User: A tryptophan sits in a loop of this site, near a leucine-rich helix. The target is a YubB ferredoxin-like domain-containing protein from Deinococcus, and the binder is a 94-residue minibinder.

Target: MTNWCQNRLEVSGPTPLLGAWRAAQQGASPGQVGGRSQALSFHAQLPAPPDAPGPHRARRSSDETQRLGLLLTGHADPTPDLPLDSVSWRILHWGCSGDAAHVTLTSLPERLTLEFLTPWGPPLAWLQAVATAWPALGFELRGIEPGNELYVHVRILNGRVQHSEERAPTGQELLEWGYEPDDA

Starting binder: EVRQGRLTRYNLHIILSLLKLIVSGSEYEAKVEELLKRLEKAKTQEEVKEIYRELLRTLIEFFKEAPNGEEIVEELRKQLANVGNGEIPPLFPQ

A model of the two together, with the target as the first chain:
């Protein structure tokens, strides 16, 4: 069974800027048959490299290995030129291995609400990158994945994290998000 | 002020999932997969810390074999010594 994380993202700010942001996130997910555009694609703003067939086991160069080590130890930021396969790249730059799925958008004059699924956990790396690129917008993400006892709440304003919480969901949160409590 | 990541199940899961792909096909793959399975069952912060210590030891052995891995190994040893603080390198910019 796939561990799907449910996400609710609220984006707030001036109406024209919300419109521009909405347009920038709209796009087709490369992995979807049919290529239909969806209201949110992480690929639209942060395009992942194509799935590489081929070498999969190819030895990384010493420079590539050192750069990955620097990344894993916090001495380098993710960059587009890191020589990663597509799945690794997505985990690093989006925070999850797949693009948003089952996207629903609700639009109000000063707020967009996006609901979507991601595999395993919320796309926190993508969220930080988007919030940094759009500092005049506010972002609030809630993510829930009961199989991992995961509830995440992040709020970003001016490109800076204002609130970050990770814990098990409460019984009330499980009900709110459409889950059945295991031991009611 | 320097911001540090928190050592949590979620953050460690991201690191282990990425590392599983990096070490795929090597002798270290089985150990990383074992750590992922243990993380899924972990209930306490001390269990999470011990999984992270094992991860750091595995990374140290991996980078010892890598060309120019000496600086990475040194940083990993510093991180291993400080796991008790419950912090990890930040995974996201800013």
């Amino acid at each position: 069974m796939t561990n799907w994380c449910q996400n609710r993202l609220e984006v707030s700010g001036p109406t024209p800027l919300l419109g521009a942001w909405r347009a920038a996130q709209q796009g087709a997910s490369p992995g979807q048959v049919g290529g239909r555009s969806q209201a949110l694609s992480f690929h639209a703003q942060l395009p992942a490299p194509p799935d590489a067939p081929g070498p999969h086991r190819a030895r990384r160069s010493s420079d590539e290995t050192q750069r990955l080590g620097l990344l894993l130890t916090g001495h380098a930021d993710p960059t587009p030129d890191l020589p990663l396969d597509s799945v690794s790249w997505r985990i690093l730059h989006w925070g999850c291995s797949g693009d948003a799925a089952h996207v629903t958008l609700t639009s109000l004059p000063e707020r967009l609400t996006l609901e979507f699924l991601t595999p395993w956990g919320p796309p926190l790396a993508w969220l930080q990158a988007v919030a940094t690129a759009w500092p005049a917008l506010g972002f609030e993400l809630r993510g829930i994945e009961p199989g991992n006892e995961l509830y995440v709440h992040v709020r970003i304003l001016n490109g800076r994290v204002q609130h970050s919480e990770e814990r098990a969901p409460t019984g009330q949160e499980l009900l709110e998000w459409g889950y059945e409590p295991d031991d009611a | 002020e320097v911001r540090q990541g928190r050592l949590t199940r979620y953050n460690l899961h991201i690191i282990l999932s990425l590392l599983k792909l990096i070490v795929s096909g090597s002798e270290y793959e089985a150990k990383v997969e074992e750590l992922l399975k243990r993380l899924e069952k972990a209930k306490t912060q001390e269990e999470v810390k011990e999984i992270y210590r094992e991860l750091l030891r595995t990374l140290i052995e991996f980078f010892k074999e890598a060309p120019n891995g000496e600086e990475i190994v040194e940083e990993l040893r510093k991180q291993l010594a400080n796991v008790g603080n419950g912090e990890i390198p930040p995974l996201f910019p800013q």

How are swaps in the binder judged?

Expert: Each variant is compared with the incumbent, the best design so far. All structures and binding outcomes here are computed predictions, not measurements.

User: What does R9→K do in the binder's first helix?

Expert: The starting design has no reliable placement on the target, so R9 has no contacts to describe. With the swap, predicted binding is stronger, and this variant becomes the incumbent. K9 hydrogen-bonds to the backbone of target N148, where its compact amine may fit better than arginine's broad tip.

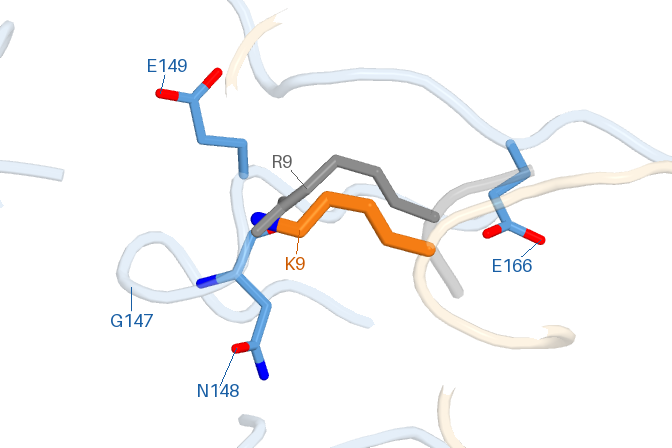
R9→K, with the old side chain gray, the new one orange, and target G147, N148, E149 and E166 blue. These views use one predicted model apiece and draw its polar contacts as dashes; the text counts only contacts that most of the models share.

User: And I72→V, in the fourth helix?

Expert: I72 rests against target G69. Predicted binding is about the same, so isoleucine stays. V72 touches target G69 and L70, suggesting that either branched hydrophobic side chain can cover this patch.

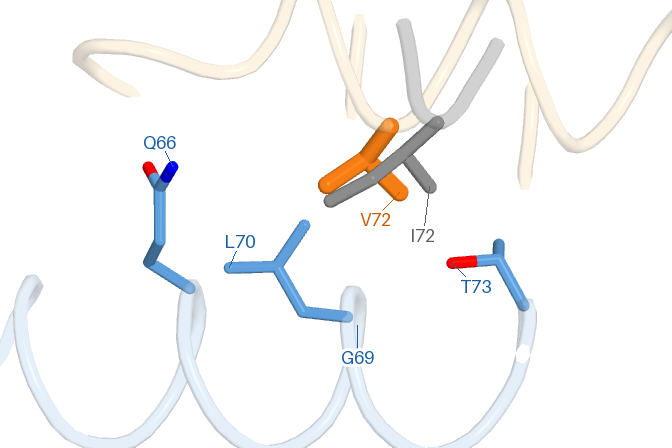
I72→V beside target Q66, G69, L70 and T73.

User: What about F92→N, in the binder's tail?

Expert: F92 lies against target L124 and A125. The modelled interaction gets much stronger, and the swap is kept. N92 only grazes target L71 and D77, but binder L91 now meets target L92, and the backbones of binder V2 and L21 hydrogen-bond to target Q128 and R60, respectively. Removing the ring may let the binder settle better elsewhere.

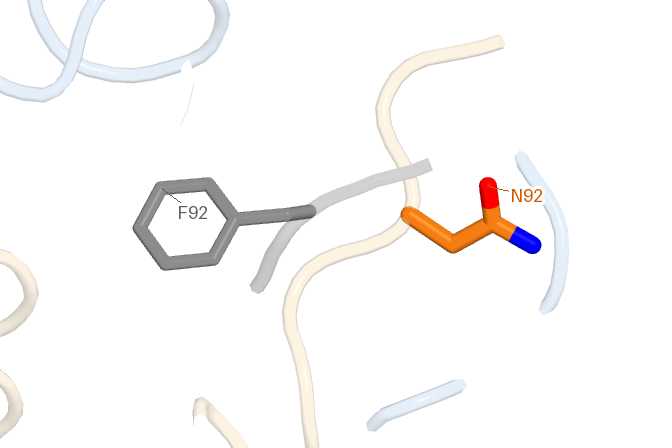
F92→N, with the old binder laid onto the new pose and no target residue near enough to draw.

User: How does S17→E fare in the first helix?

Expert: S17 just brushes target I91. This variant is predicted to bind far worse and is dropped. E17 presses against I91, the binder shifts, and its V2 loses contacts that include the bond to target Q128. A charged group probably suits this hydrophobic neighbour poorly.

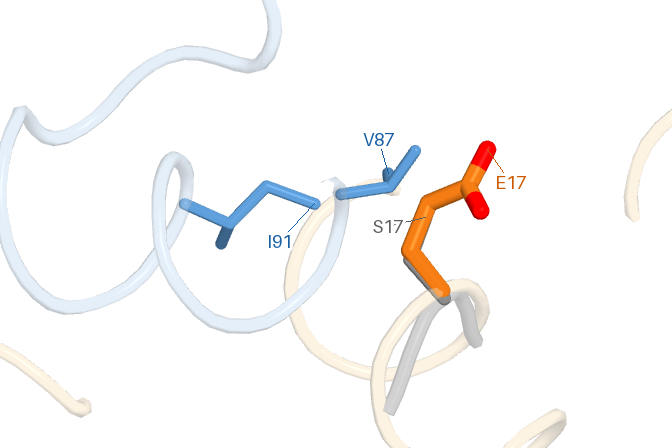
S17→E near target V87 and I91, with the old binder laid onto the new pose.

User: Suppose two loop swaps come together, T8→N and K43→R?

Expert: T8 touches and hydrogen-bonds to target E166, while K43 forms a salt bridge with target E149. The pair is far inferior by the score, so neither is kept. N8 still bonds to E166, but R43 hardly reaches E149, and in the shifted pose binder K9 loses its hydrogen bonds. These polar contacts seem sensitive to geometry, though neither swap can be blamed alone.

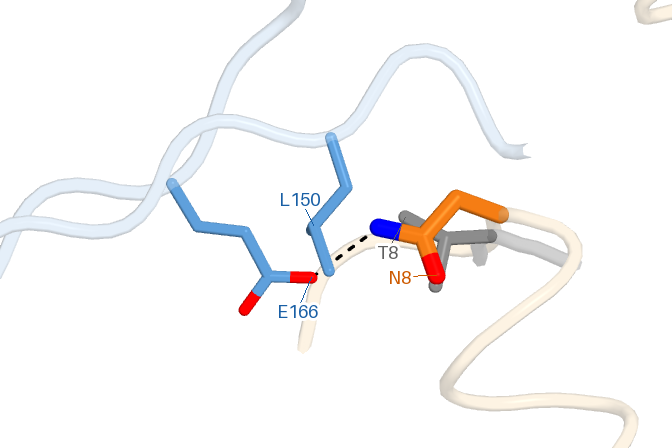
T8→N near target L150 and E166, with the old binder laid onto the new pose.

User: What happens with L21→W and K43→Y?

Expert: L21, in the first helix, contacts target V87 and S88 and bonds through its backbone to target R60; K43 pairs with target E149. Predicted binding is weaker, and the incumbent stays. The binder moves, W21 lies against target D85, and Y43 finds no lasting partner. The added bulk, the lost charge or both could be responsible.

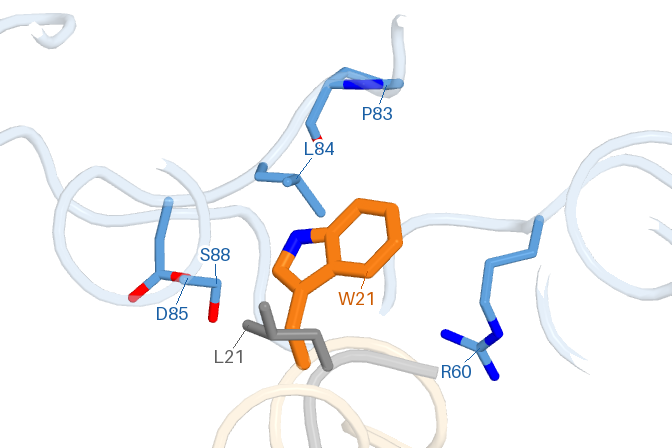
L21→W near target R60, L84, D85 and S88, with the old binder laid onto the new pose.

User: And R3→F, in the binder's opening loop?

Expert: R3 has no consistent contact with the target. The swap is predicted to impair binding severely and is discarded. The variant cannot be placed reliably, so contacts do not explain the result.

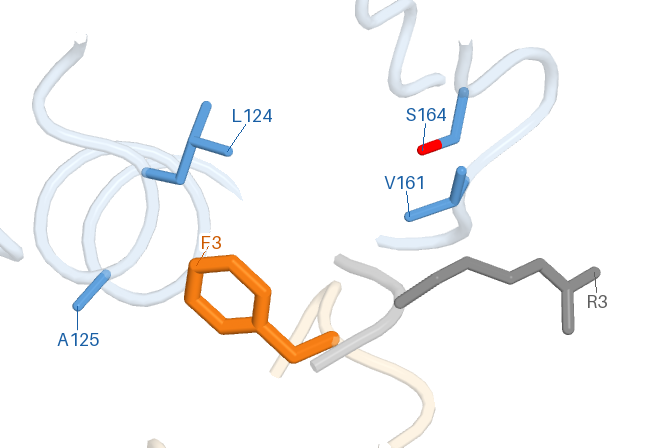
R3→F laid onto the earlier pose, near target L124, A125, V161 and S164.

User: How about L18→V with E71→R?

Expert: L18, in the first helix, nestles among target L72, S88, I91 and L92; E71, in the fourth, hydrogen-bonds to target H75. The modelled interaction is essentially unchanged, and neither swap carries forward. V18 retains target I91 and L92, while R71 only skims H75. New contacts from binder V2 and R3 around target G74 may offset the losses.

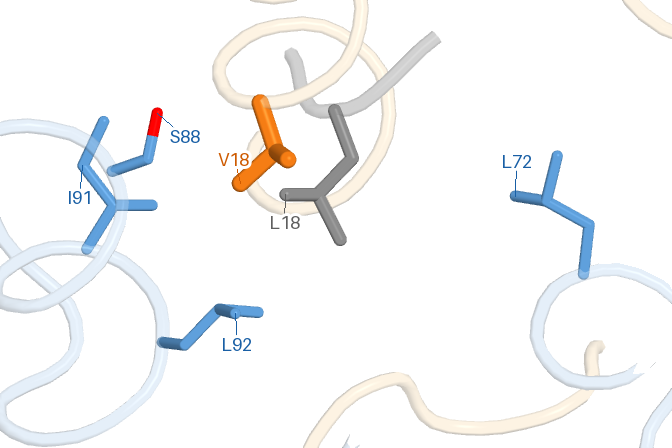
L18→V among target L72, S88, I91 and L92.

User: What does K9→M do?

Expert: K9 bonds to the backbone of target N148, and its own backbone bonds to target E166. Predicted binding is much weaker, so lysine stays. No dependable pose emerges for M9. Methionine has a similar shape but no amine, which suggests that lysine's charged tip matters here.

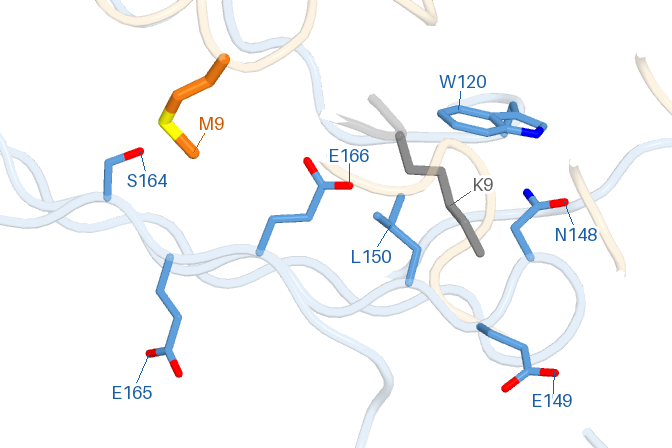
K9→M laid onto the earlier pose, near target W120, N148, E149 and E166.

User: And next door, Y10→H?

Expert: Y10 lies against target G121, P122 and L124 and hydrogen-bonds to the target backbone at G95, P122 and L124. The modelled interaction gets far weaker, and the swap is rejected. This variant also lacks a reliable placement. Histidine is probably too short to reach the backbone groups that tyrosine's hydroxyl engages.

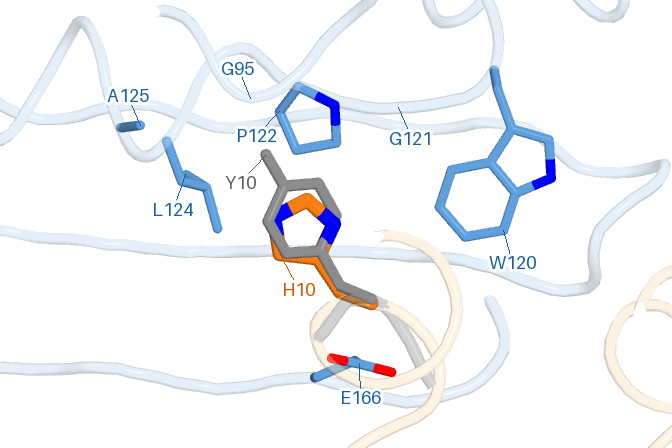
Y10→H laid onto the earlier pose, near target G95, G121, P122 and L124.

User: What about changing both ends of the binder, with E1→R and N92→F?

Expert: E1 lightly touches target Q128 and V161, as N92 does target L71 and D77. Together the swaps are predicted to impair binding greatly, and both are dropped. R1 has no stable partner, F92 meets target A125, and the pose changes. This agrees with the earlier preference for asparagine at binder position 92, although R1 may contribute.

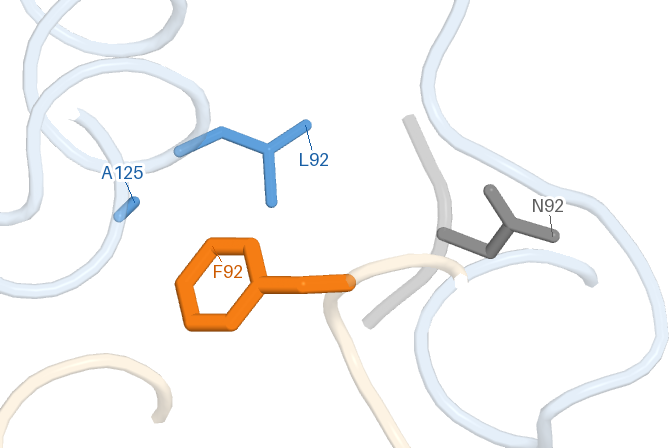
N92→F beside target L92 and A125.

User: How does E71→S compare?

Expert: E71 hydrogen-bonds to target H75. The variant is inferior by the score, so glutamate remains. S71 makes no lasting target contact, probably because serine is too short to span the gap.

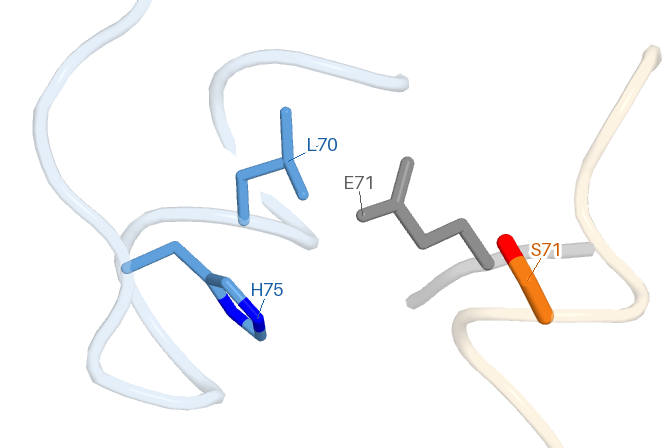
E71→S near target L70 and H75.

User: What comes of Y10→T?

Expert: Y10 holds its ring against the target loop around P122 and bonds to the backbone there. With threonine the design is predicted to bind much worse, and tyrosine stays. In a shifted pose, T10 touches target L124 and L150 and bonds to target E166, but the bonds to the target backbone are gone. As with histidine, insufficient reach is a likely cause.

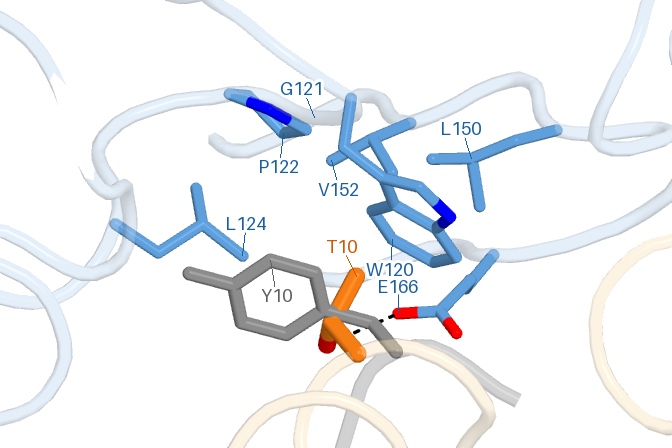
Y10→T among target P122, L124, L150 and E166.

User: And I15→H, in the first helix?

Expert: I15 leans on target L72. The swap is predicted to improve binding and joins the incumbent. H15 still touches L72, but the binder repositions: its V2 leaves target L124, Q128 and V161 for G74 and H75, and its R3 makes a backbone-to-backbone hydrogen bond with target G74. The gain may come from this rearrangement, since the local contact does not explain it.

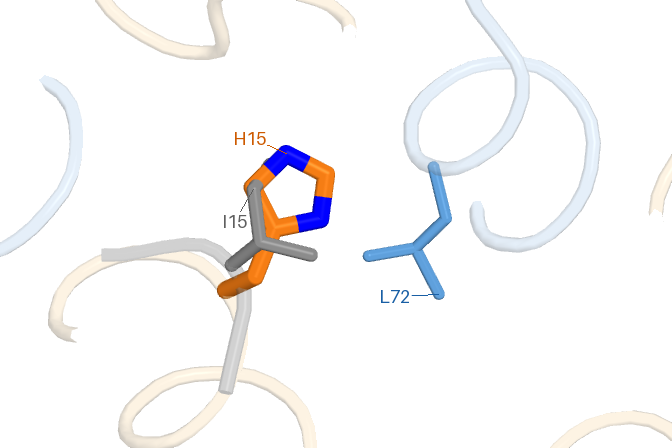
I15→H beside target L72.

User: What does I14→N do in the same helix?

Expert: I14 sits against target I91 and G95. The modelled interaction gets weaker, and the incumbent stands. N14 touches only I91, while binder R3 and K9 lose their bonds to target G74 and N148, respectively. In this setting, the polar side chain may not repay the lost packing.

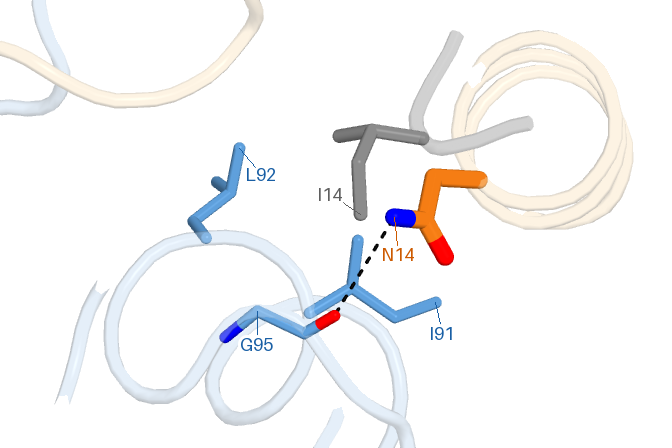
I14→N near target I91, L92 and G95.

User: How about S17→W?

Expert: In the incumbent, S17 contacts target I91. Predicted binding is weaker, so serine is retained. W17 covers target V87 and I91, but binder I14 loses target G95, and binder R3 loses its bond to target G74. Since glutamate also fares poorly, this position probably favors a small side chain.

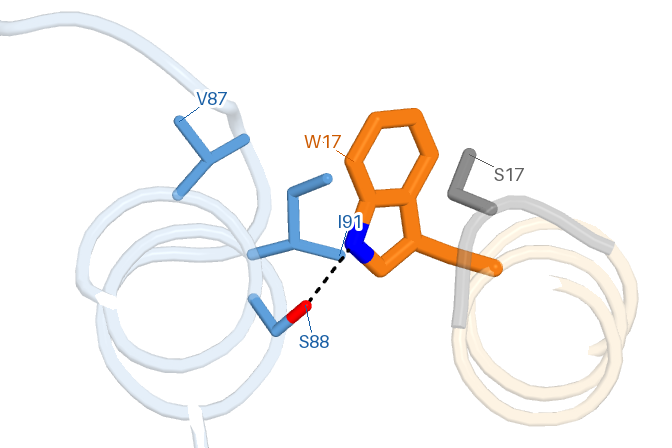
S17→W beside target V87, S88 and I91.

User: What if I14→N comes with L19→A?

Expert: I14 touches target I91 and G95, while L19, also in the first helix, has no persistent target contact. This pair is superior by the score, and both swaps carry forward. N14 rests on I91, and A19 just grazes target L72. Binder R6 gains a bond to the backbone of target E149, and binder K9 meets target W120, though binder R3 loses its salt bridge to target D77.

Because I14→N alone is predicted to impair binding, L19→A makes the difference when N14 is present, perhaps by letting the helix settle differently. Whether it would help alone is unknown.

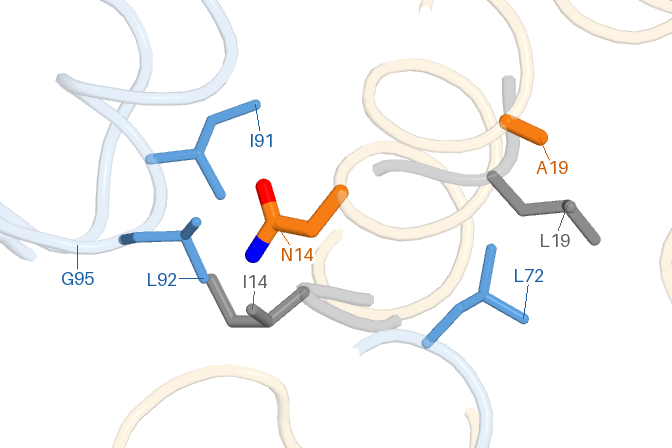
I14→N and L19→A near target L72, I91, L92 and G95.

User: And H13→F, also in that helix?

Expert: H13 lies against target W120 and hydrogen-bonds to it. Predicted binding hardly changes, so histidine stays. F13 touches target W120 and S97 without that bond, suggesting that ring packing can compensate.

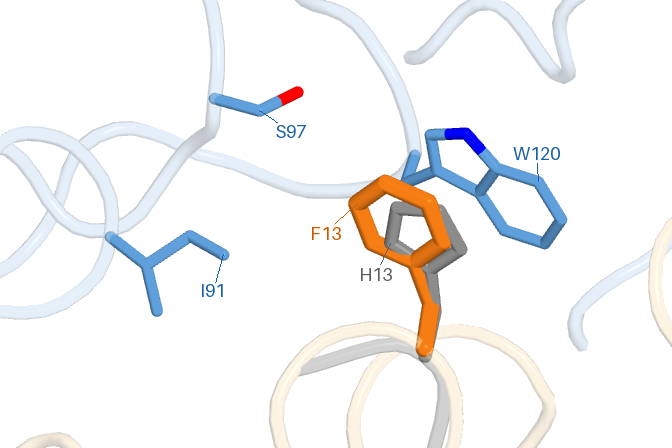
H13→F beside target I91, S97 and W120.

User: Which design is best overall?

Expert: The incumbent carrying R9→K, I14→N, I15→H, L19→A and F92→N. It is predicted to bind far better than the start, with a confidently modelled interface.

Final binder: EVRQGRLTKYNLHNHLSLAKLIVSGSEYEAKVEELLKRLEKAKTQEEVKEIYRELLRTLIEFFKEAPNGEEIVEELRKQLANVGNGEIPPLNPQ

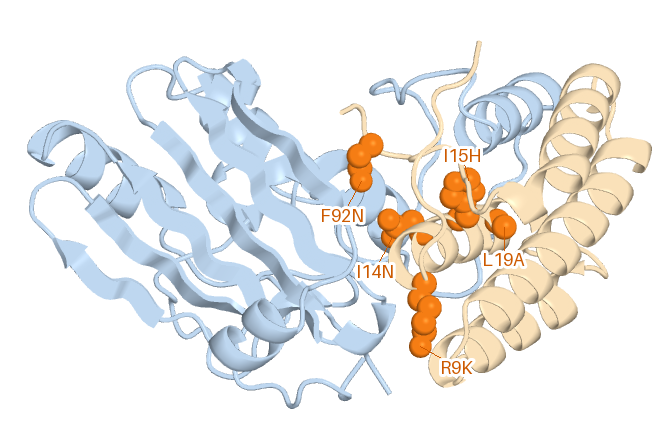
The final complex, with the target pale blue, the binder pale orange, and side chains that differ from the start as orange spheres.

User: What does this target want from a binder?

Expert: The predictions favor a first helix that gathers lysine at 9, tyrosine at 10 and a ring at 13 around target W120, with the tyrosine bonding to the backbone of target G95 and P122. Further along, binder H15 and the hydrophobic L18, L21 and I22 cover the patch formed by target L68, L71 and L72. Binder L59, F62, F63, I72 and L76 add nonpolar packing along the same target helix. At the edges, binder R6, S24 and E75 supply hydrogen bonds to target E149, R57 and H75, respectively.

Within the binder, the predictions also favor a small residue at 17, asparagine over phenylalanine at 92, and glutamate over serine at 71. Asparagine at 14 is favored only alongside alanine at 19. They argue against shortening Y10, removing the amine of K9, putting phenylalanine at 3, or making either paired swap that costs K43 its salt bridge.